# Fitting a helical minibinder to the strands of a Labrys DUF3313 protein

An exposed β-strand surface poses a mixed chemical problem: nonpolar side chains need covering, while the backbone groups and charges beside them need partners once water is displaced. The DUF3313 domain-containing protein from Labrys offers such a site to a 77-residue helical minibinder. Every structure and binding effect described here is predicted by computation rather than measured.

Target sequence: MTSGHVGRRGFLAIGAGLLLTGCATSYADNPAIPVIRRVQVSGSGNLWLQRMPPYLQRNLVRQLGSRYQPGAKGGATLSVALTDISFPVDSDGGLISIDSVDTLDGRVTLLSSSGGVIKSFPLFATTSSVDAAPEVPDPTPRRYDWLASSYAHWLLSKLV

Starting binder: SAMLVRKQRGLLKKFGIESKEAEVIISKFAKSNDAQYQINALENFREVLVRDMSRKGYSLAEQAYARDEVNKLIAMV

Computed backbone of the complex, before any changes:
């Protein structure tokens, strides 16, 4: 019984800054956030920007919690247009980089059910590249997910 | 603003923090003229600075001081 509970807490603790920073990292169910009926994430250009949207959409839906109500009449649309992403590969002779930083930039637009702009603003987020390895130059799913989670966190903080 | 960049770097120096993440954030602050973006950058800087201070063993009081100093910078944007 105890090991199962610890495993669940440990599992929740695995996500980047998701677990340890208490209520400052969770905006789920916050009534200051309008009901969101639709989350739209777009990215074009390089492959990293094309691959990021599903990760960010999933993290936004998860972090919104009960504020995400798909199809709800009168609900808002949360739209994110990603504009830049960096997954540096530190290759000083193929050795491991311990100081790499991942970044994600975009423009966030919150639209009312009638299509009016409630809020619109640029936003970026960073994470440490702790899973980056010189022998694995393409970003892992975890690396995408970690950066998306950070971006979603900062995004929701701007909706409150 | 060049002043706010210097102040961020001054805080890193004051606490002996060598952080590539903080320097990336400062660079993004410096390249933008958008106030909302700059506030986002300072909020990111605050989180990274305090996290790295905690990792170096700075007290909660010292972490609170650093947080308050960054909050003053945010108010200047």
């Amino acid at each position: 019984m105890t090991s199962g509970h610890v495993g669940r807490r440990g599992f929740l603790a695995i996500g980047a800054g998701l677990l340890l920073t208490g209520c400052a990292t969770s905006y789920a169910d916050n009534p200051a956030i309008p009901v969101i009926r639709r989350v739209q994430v777009s990215g074009s250009g390089n492959l990293w920007l094309q691959r990021m949207p599903p990760y960010l959409q999933r993290n936004l839906v998860r972090q919104l919690g009960s504020r995400y109500q798909p199809g709800a009449k009168g609900g808002a649309t949360l739209s994110v247009a990603l504009t830049d992403i960096s997954f540096p590969v530190d290759s000083d002779g193929g050795l491991i980089s311990i100081d790499s930083v991942d970044t994600l930039d975009g423009r966030v637009t919150l639209l009312s059910s009638s299509g009016g702009v409630i809020k619109s603003f640029p936003l970026f987020a960073t994470t440490s590249s702790v899973d980056a390895a010189p022998e694995v130059p393409d970003p892992t799913p975890r690396r995408y997910d970690w950066l998306a989670s950070s971006y979603a966190h900062w995004l929701l903080s701007k909706l409150v | 603003s060049a002043m706010l960049v210097r102040k961020q770097r001054g805080l890193l120096k004051k606490f002996g923090i060598e952080s590539k993440e903080a320097e990336v954030i400062i660079s993004k602050f410096a390249k933008s003229n958008d106030a909302q973006y700059q506030i986002n950058a300072l909020e990111n800087f605050r989180e990274v600075l305090v996290r790295d201070m905690s990792r170096k063993g700075y007290s909660l009081a010292e972490q609170a001081y650093a947080r308050d100093e960054v909050n003053k910078l945010i108010a200047m944007v």

The binder's helix 2 lies against target V101, F124 and T126, while helix 3 runs from target P122 across F124 to W154 and K158 on a neighbouring helix. Each round mutates the reference, meaning the best binder so far, and mutations carry forward only when the variant ranks higher.

## Round 1: K20Q/E21I/A41I

Binder K20 touches target D99 and V101, E21 hydrogen-bonds to T126, and A41 meets F124. The variant ranks lower. Q20 disengages, I21 keeps only target V101, and I41 merely grazes F124 as the binder shifts. Binder N44 finds new hydrogen bonds, but these apparently cannot offset the lost polar contact at 21 and the poorer packing.

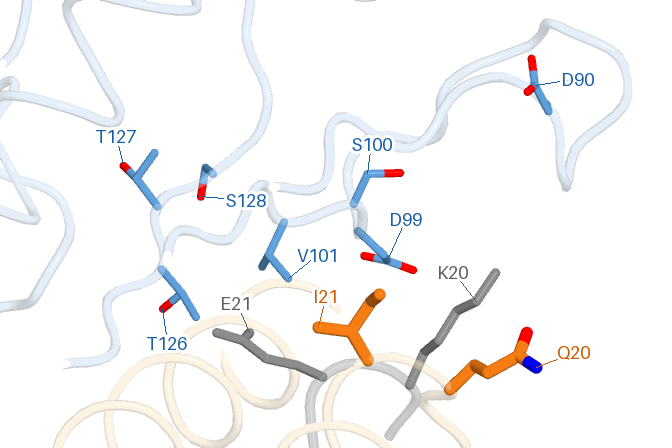
E21I and K20Q near target D99, V101 and T126, with old side chains gray, new ones orange and target residues blue. In every panel, a dashed line is a polar contact in that particular model; the text counts only contacts that most of the models share.

## Round 2: I25V/Q36W/N40D

Binder I25 rests on target F124, Q36 skims S120 and F121, and N40 hydrogen-bonds to the F124 backbone. This combination ranks far lower. No reliable binding arrangement emerges, so contacts cannot assign blame, though trimming I25 may loosen the cover over target F124.

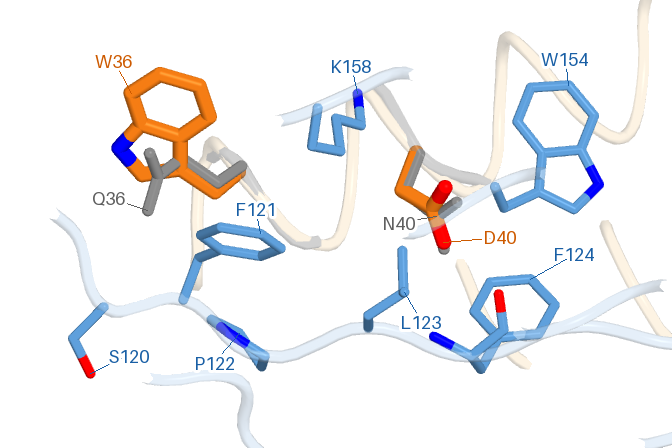
N40D and Q36W, overlaid on the reference pose, near target F121, F124 and K158.

## Round 3: Y37R/N40D

Binder Y37 hydrogen-bonds to target D105 and covers P122 and F124, while N40 holds the F124 backbone. The ranking is essentially unchanged, and the reference stays. In a shifted pose, D40 keeps the backbone bond and pairs with target K158, while R37 loses D105 and approaches the like-charged R107. Gain and loss may cancel.

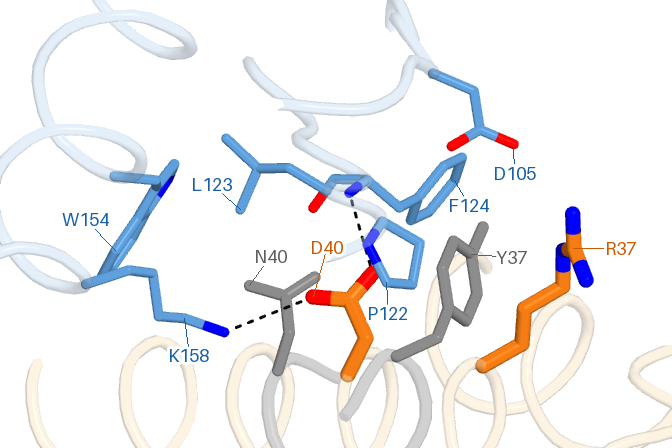
N40D and Y37R with target D105, P122, F124 and K158.

## Round 4: K20Y/N44F/E47V

Binder K20 lies against target D99 and V101; N44 hydrogen-bonds to target W154, which E47 also touches. The result ranks lower. Y20 retains V101, V47 retains W154, and F44 spreads over target F124, A125 and W154. The added nonpolar contact probably fails to repay the polar interactions surrendered.

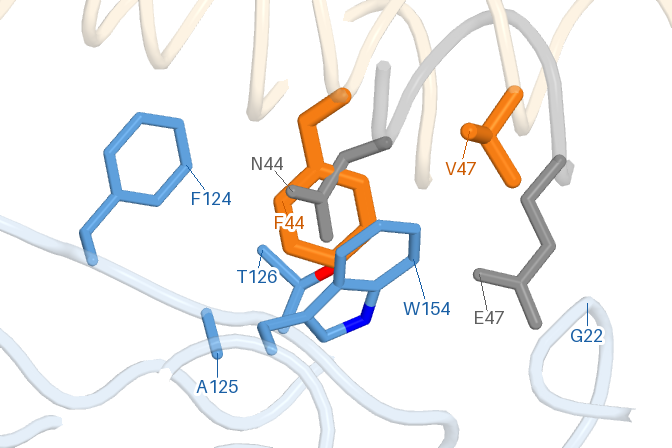
N44F and E47V beside target F124, A125 and W154.

## Round 5: V24L/D34M

Binder V24 sits on target V101, and loop residue D34 on target P122. The pair ranks far lower. Both contacts survive and L24 also reaches target T103, but the pose shifts and binder K28 loses T103. Crowding is possible, although these modest changes hardly explain so large a drop.

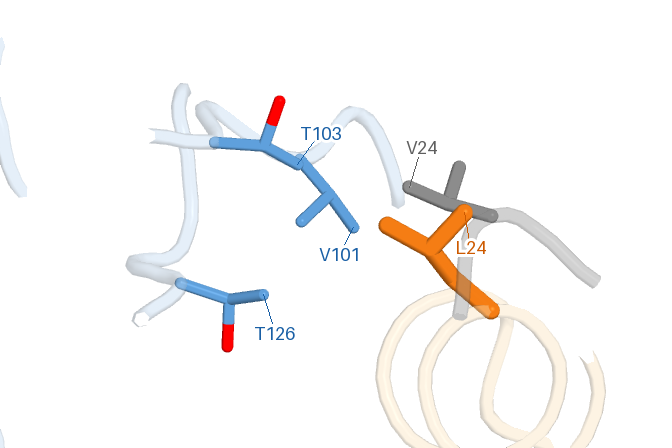
V24L with target V101, T103 and T126.

## Round 6: I25Y/N40F/N44L

Binder I25 covers target F124, while N40 and N44 hydrogen-bond to the F124 backbone and W154, respectively. The variant ranks far lower, with no dependable placement on the target. Added bulk and the removal of both amides could each contribute.

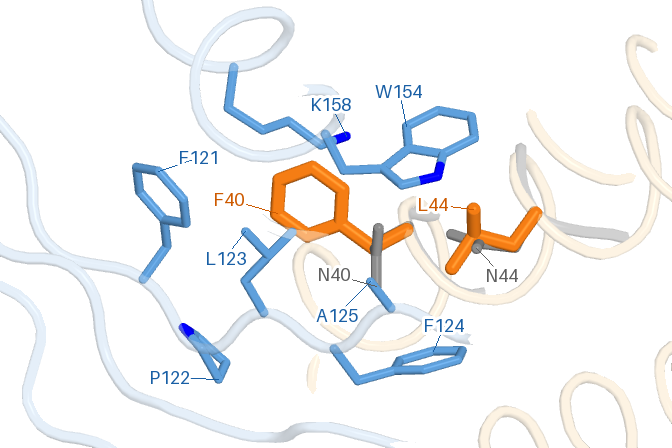
N40F and N44L, overlaid on the reference pose, near target L123, F124 and W154.

## Round 7: E21L/K28W/N40V

Binder E21 hydrogen-bonds to target T126, K28 forms a salt bridge with target D105, and N40 engages the F124 backbone. Replacing them gives a far lower rank and an uncertain complex. None of the new side chains can reproduce those interactions, which plausibly leaves the helices poorly aligned.

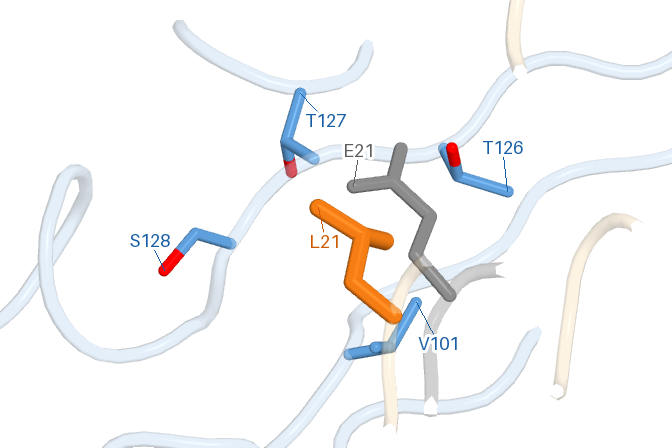
E21L beside target V101, T126, T127 and S128.

## Round 8: K20Y/K28S/Y37K

Binder K20 contacts target D99 and V101, while K28 and Y37 share target D105 and F124. This set ranks far lower, and its position cannot be modelled reliably. Serine is probably too short to reach D105, and lysine at 37 offers F124 no ring.

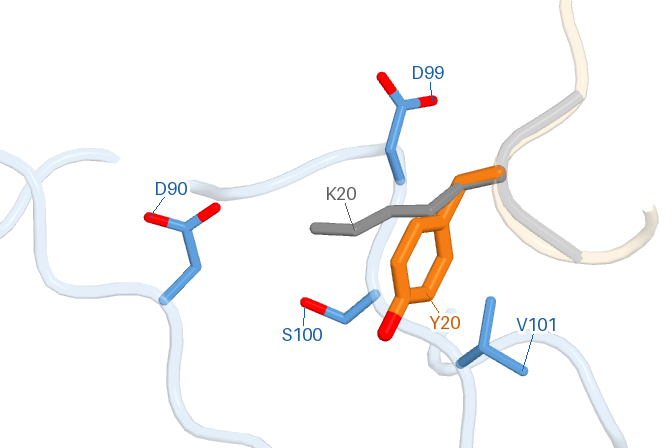
K20Y, overlaid on the reference pose, near target D99 and V101.

## Round 9: E43D/E62D

Binder E43 touches target W154 and pairs with K158; E62, on helix 4, has no lasting target contact. The variant ranks higher and becomes the reference. D43 preserves both interactions, D62 remains uninvolved, and binder E21 gains target S128. A shorter acid may hold the salt bridge with less loss of flexibility, though neither mutation is tested alone.

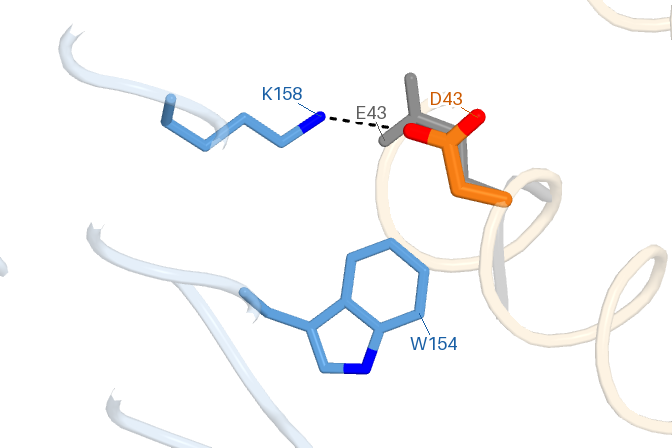
E43D with target W154 and K158.

## Round 10: K20E/I25P/E47D

Binder K20 meets target D99 and V101, I25 meets F124, and E47 meets W154. The design ranks far lower. It adopts a different pose, with E20 and P25 off the target and D47 now at target V101. Proline likely disturbs helix 2, and the charge reversal may be unwelcome beside D99.

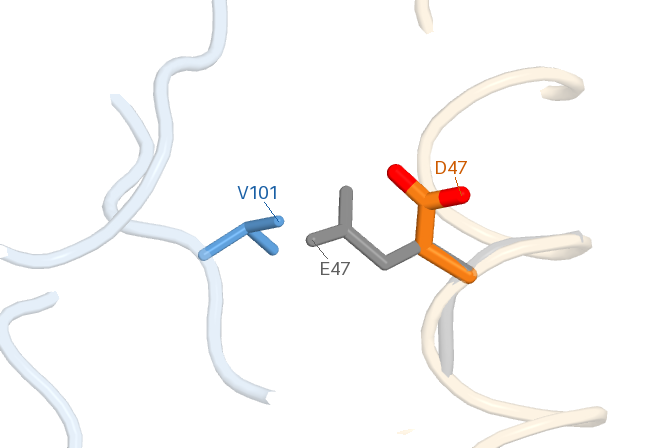
E47D near target V101, with the reference binder overlaid on the variant's pose.

## Round 11: I25L/Q36E/I39K

In the reference, binder I25 contacts target F124, Q36 rests on F121, and I39 brushes K158. Together the mutations rank far lower. L25 still meets F124, but E36 leaves F121, K39 has no steady partner, and the binder shifts, loosening its E21 from target T126 and S128. Altered shape at 25 or the new charges could be responsible.

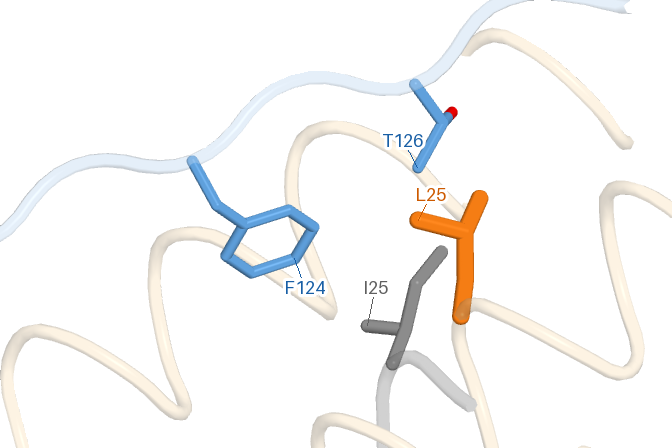
I25L with target F124 and T126.

## Round 12: Q8M/E21Q/Q36L

Binder Q8 has no stable target contact, E21 touches target V101 and S128 and bonds to T126, and Q36 lies on F121. Ranking higher, this variant replaces the reference. Q21 keeps V101 and the T126 hydrogen bond, L36 keeps F121, and M8 stays outside the interface. A neutral amide may be cheaper to bury, and leucine may suit the aromatic ring better, but their contributions cannot be separated.

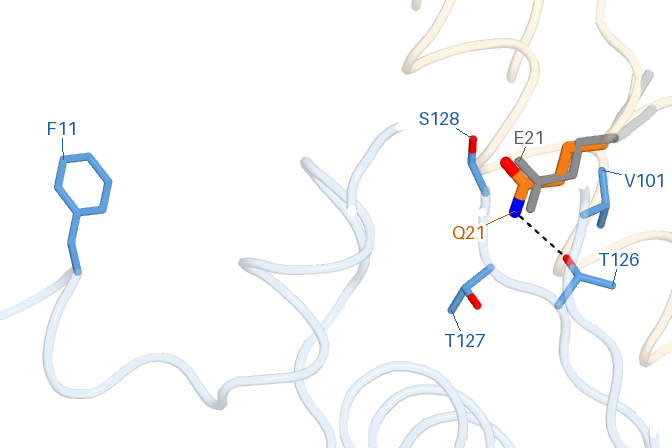
E21Q beside target V101, T126 and S128.

## Round 13: Y37F/N40S/E47K

Binder Y37 and N40 hydrogen-bond to target D105 and the F124 backbone, respectively, while E47 leans on W154. The outcome is a far lower rank. F37 still covers target P122 and F124 but cannot bond to D105, S40 makes only glancing contact, and K47 stays on W154. The missing hydrogen bonds are a plausible cost, with the charge reversal another candidate.

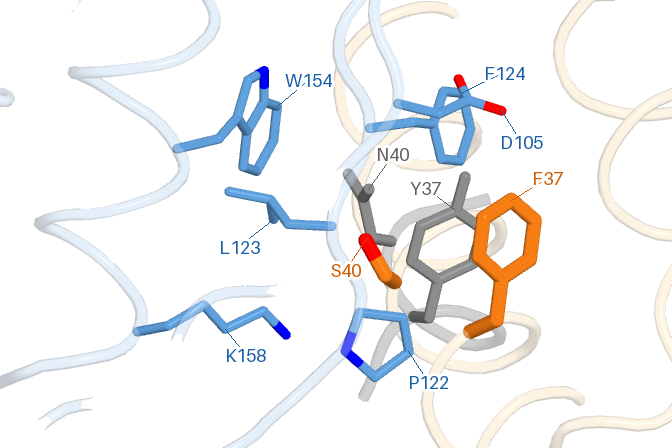
Y37F and N40S with target D105, P122 and F124.

## Round 14: I25F/Y37K/E47W

Binder I25 and Y37 both contact target F124, Y37 also bonds to D105, and E47 touches W154. The variant ranks far lower and has no convincing docked structure. Enlarging position 25 while removing the ring at 37 may spoil the fit around F124.

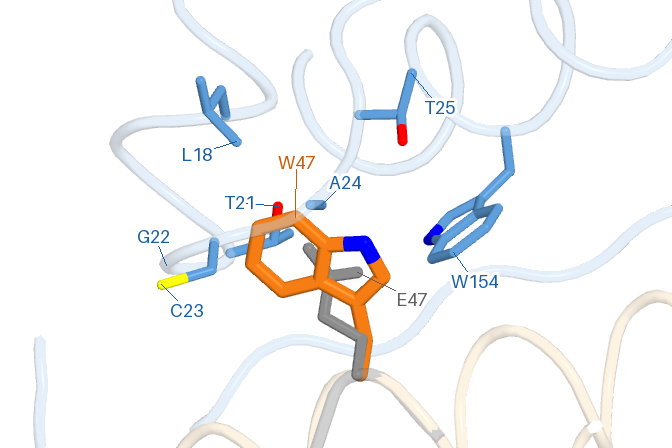
E47W, overlaid on the reference pose, near target G22, C23 and W154.

## Round 15: S19Y/K28R/Y37N

Binder S19 sits in a loop without a steady partner, whereas K28 and Y37 both engage target D105 and F124. These mutations rank far lower, leaving the binding geometry unresolved. Keeping a positive charge at 28 is insufficient here, perhaps because asparagine lacks tyrosine's reach and surface.

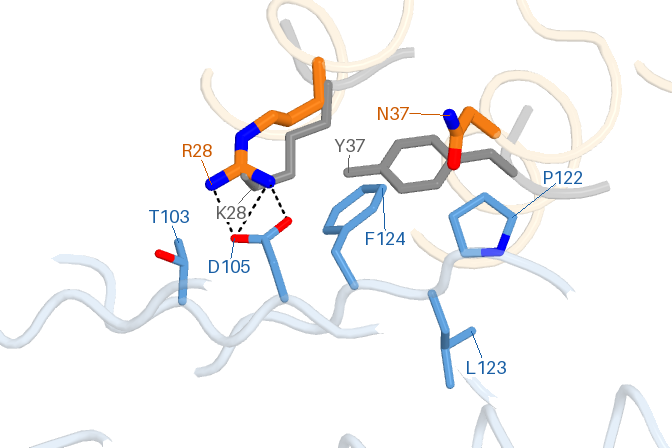
K28R and Y37N with target T103, D105 and F124.

## Round 16: K20E/Q21N/N40Y

Binder K20 adjoins target D99, Q21 bonds to T126, and N40 bonds to the F124 backbone. This variant ranks lower. N21 keeps its hydrogen bond, but E20 sits near the acidic D99, and Y40 trades the backbone for target F121 and K158. The pose shifts, and binder N44 loses its bond to W154. Repulsion and bulk probably both matter.

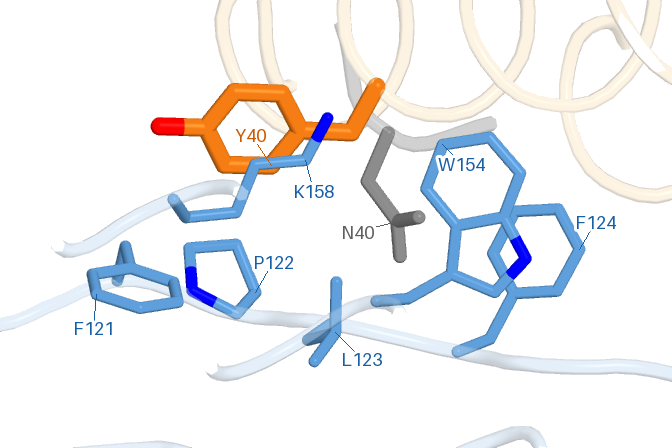
N40Y near target F121, F124 and K158.

## Round 17: I25Q/N40F/D43W

Binder I25 and N40 engage target F124, while D43 touches W154 and pairs with K158. A far lower rank follows, without a trustworthy model of the complex. Likely liabilities are a polar group against F124, large rings on helix 3 and removal of the salt-bridging acid.

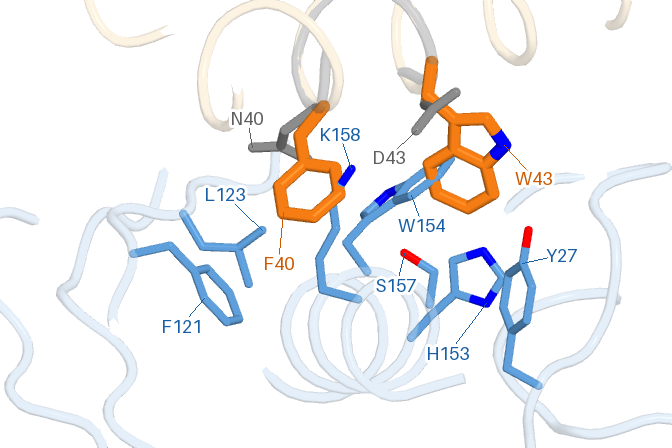
N40F and D43W, overlaid on the reference pose, near target L123, W154 and K158.

## Round 18: K28H/D34F/E47Y

Binder K28 touches target T103 and F124 and pairs with D105; D34 meets P122, and E47 meets W154. The combination ranks lower. F34 adds target F121 and Y47 adds target L20 and T21, but H28 retains only F124. The broader aromatic contact seemingly cannot replace the salt bridge.

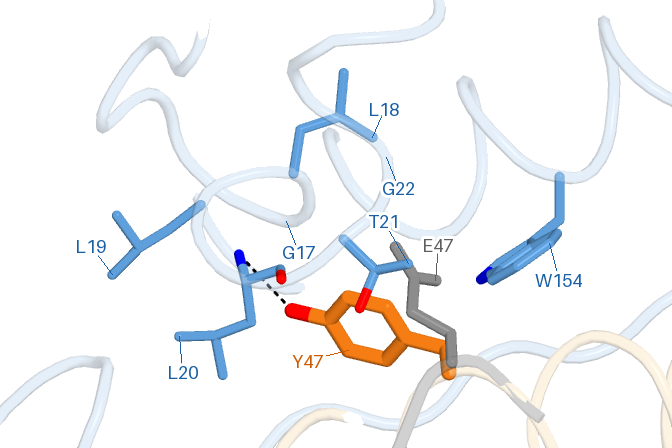
E47Y with target L20, T21 and W154.

## Round 19: A35K/N40G/N44Q

Binder A35 has no persistent target contact, N40 bonds to the target F124 backbone, and N44 touches F124 and bonds to W154. The variant ranks higher and becomes the reference. K35 stays uninvolved and G40 only brushes target K158, while Q44 takes over the F124 backbone bond and lies against both F124 and W154. The longer amide may make N40 dispensable, although no mutation is isolated.

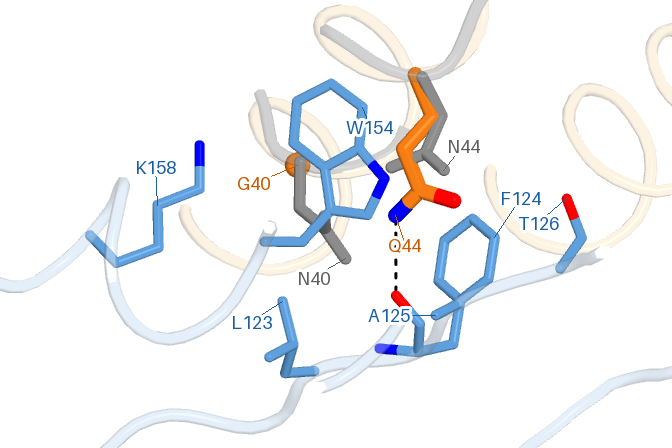
N44Q and N40G with target F124, W154 and K158.

## What this target wants from a binder

The best design overall comes from round 19. It carries Q8M/E21Q/A35K/Q36L/N40G/E43D/N44Q/E62D, ranks far higher than the start, and has a confidently predicted interface.

Final binder: SAMLVRKMRGLLKKFGIESKQAEVIISKFAKSNDKLYQIGALDQFREVLVRDMSRKGYSLADQAYARDEVNKLIAMV

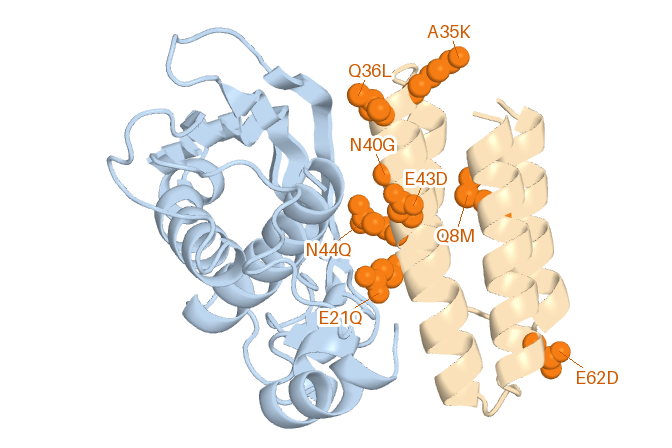
The final complex, with the target pale blue, the binder pale orange and side chains that differ from the start as orange spheres.

The predictions favor a close fit around target F124, supplied by binder I25, K28, Y37, A41 and Q44. Every variant altering I25 ranks far lower, even with valine or leucine, though always alongside other mutations. Modest aliphatic side chains serve the flanks, with binder V24 on target V101 and L36 on target F121.

Around that core, the models prefer specific polar partners. Target D105 takes the binder's lysine at 28 and tyrosine hydroxyl at 37; the only variant to lose Y37 without dropping also gains a salt bridge elsewhere. Target T126 takes a glutamine at 21, K158 a short acid at 43, and D99 a nearby lysine at 20. The target F124 backbone keeps a hydrogen-bonding partner in every reference, from either position 40 or 44. In the final model, binder E47 also rests on target W154 and bonds to the target C23 backbone, while binder R55 pairs with target D131.

The predictions disfavor combinations that put large rings at 40, proline in helix 2 or an acid beside target D99, and those that exchange hydrogen bonds and salt bridges for hydrophobic bulk. Since mutations always come in groups, these are patterns rather than single-residue rules. They favor keeping the F124 core intact and adjusting the length and polarity of the side chains around it.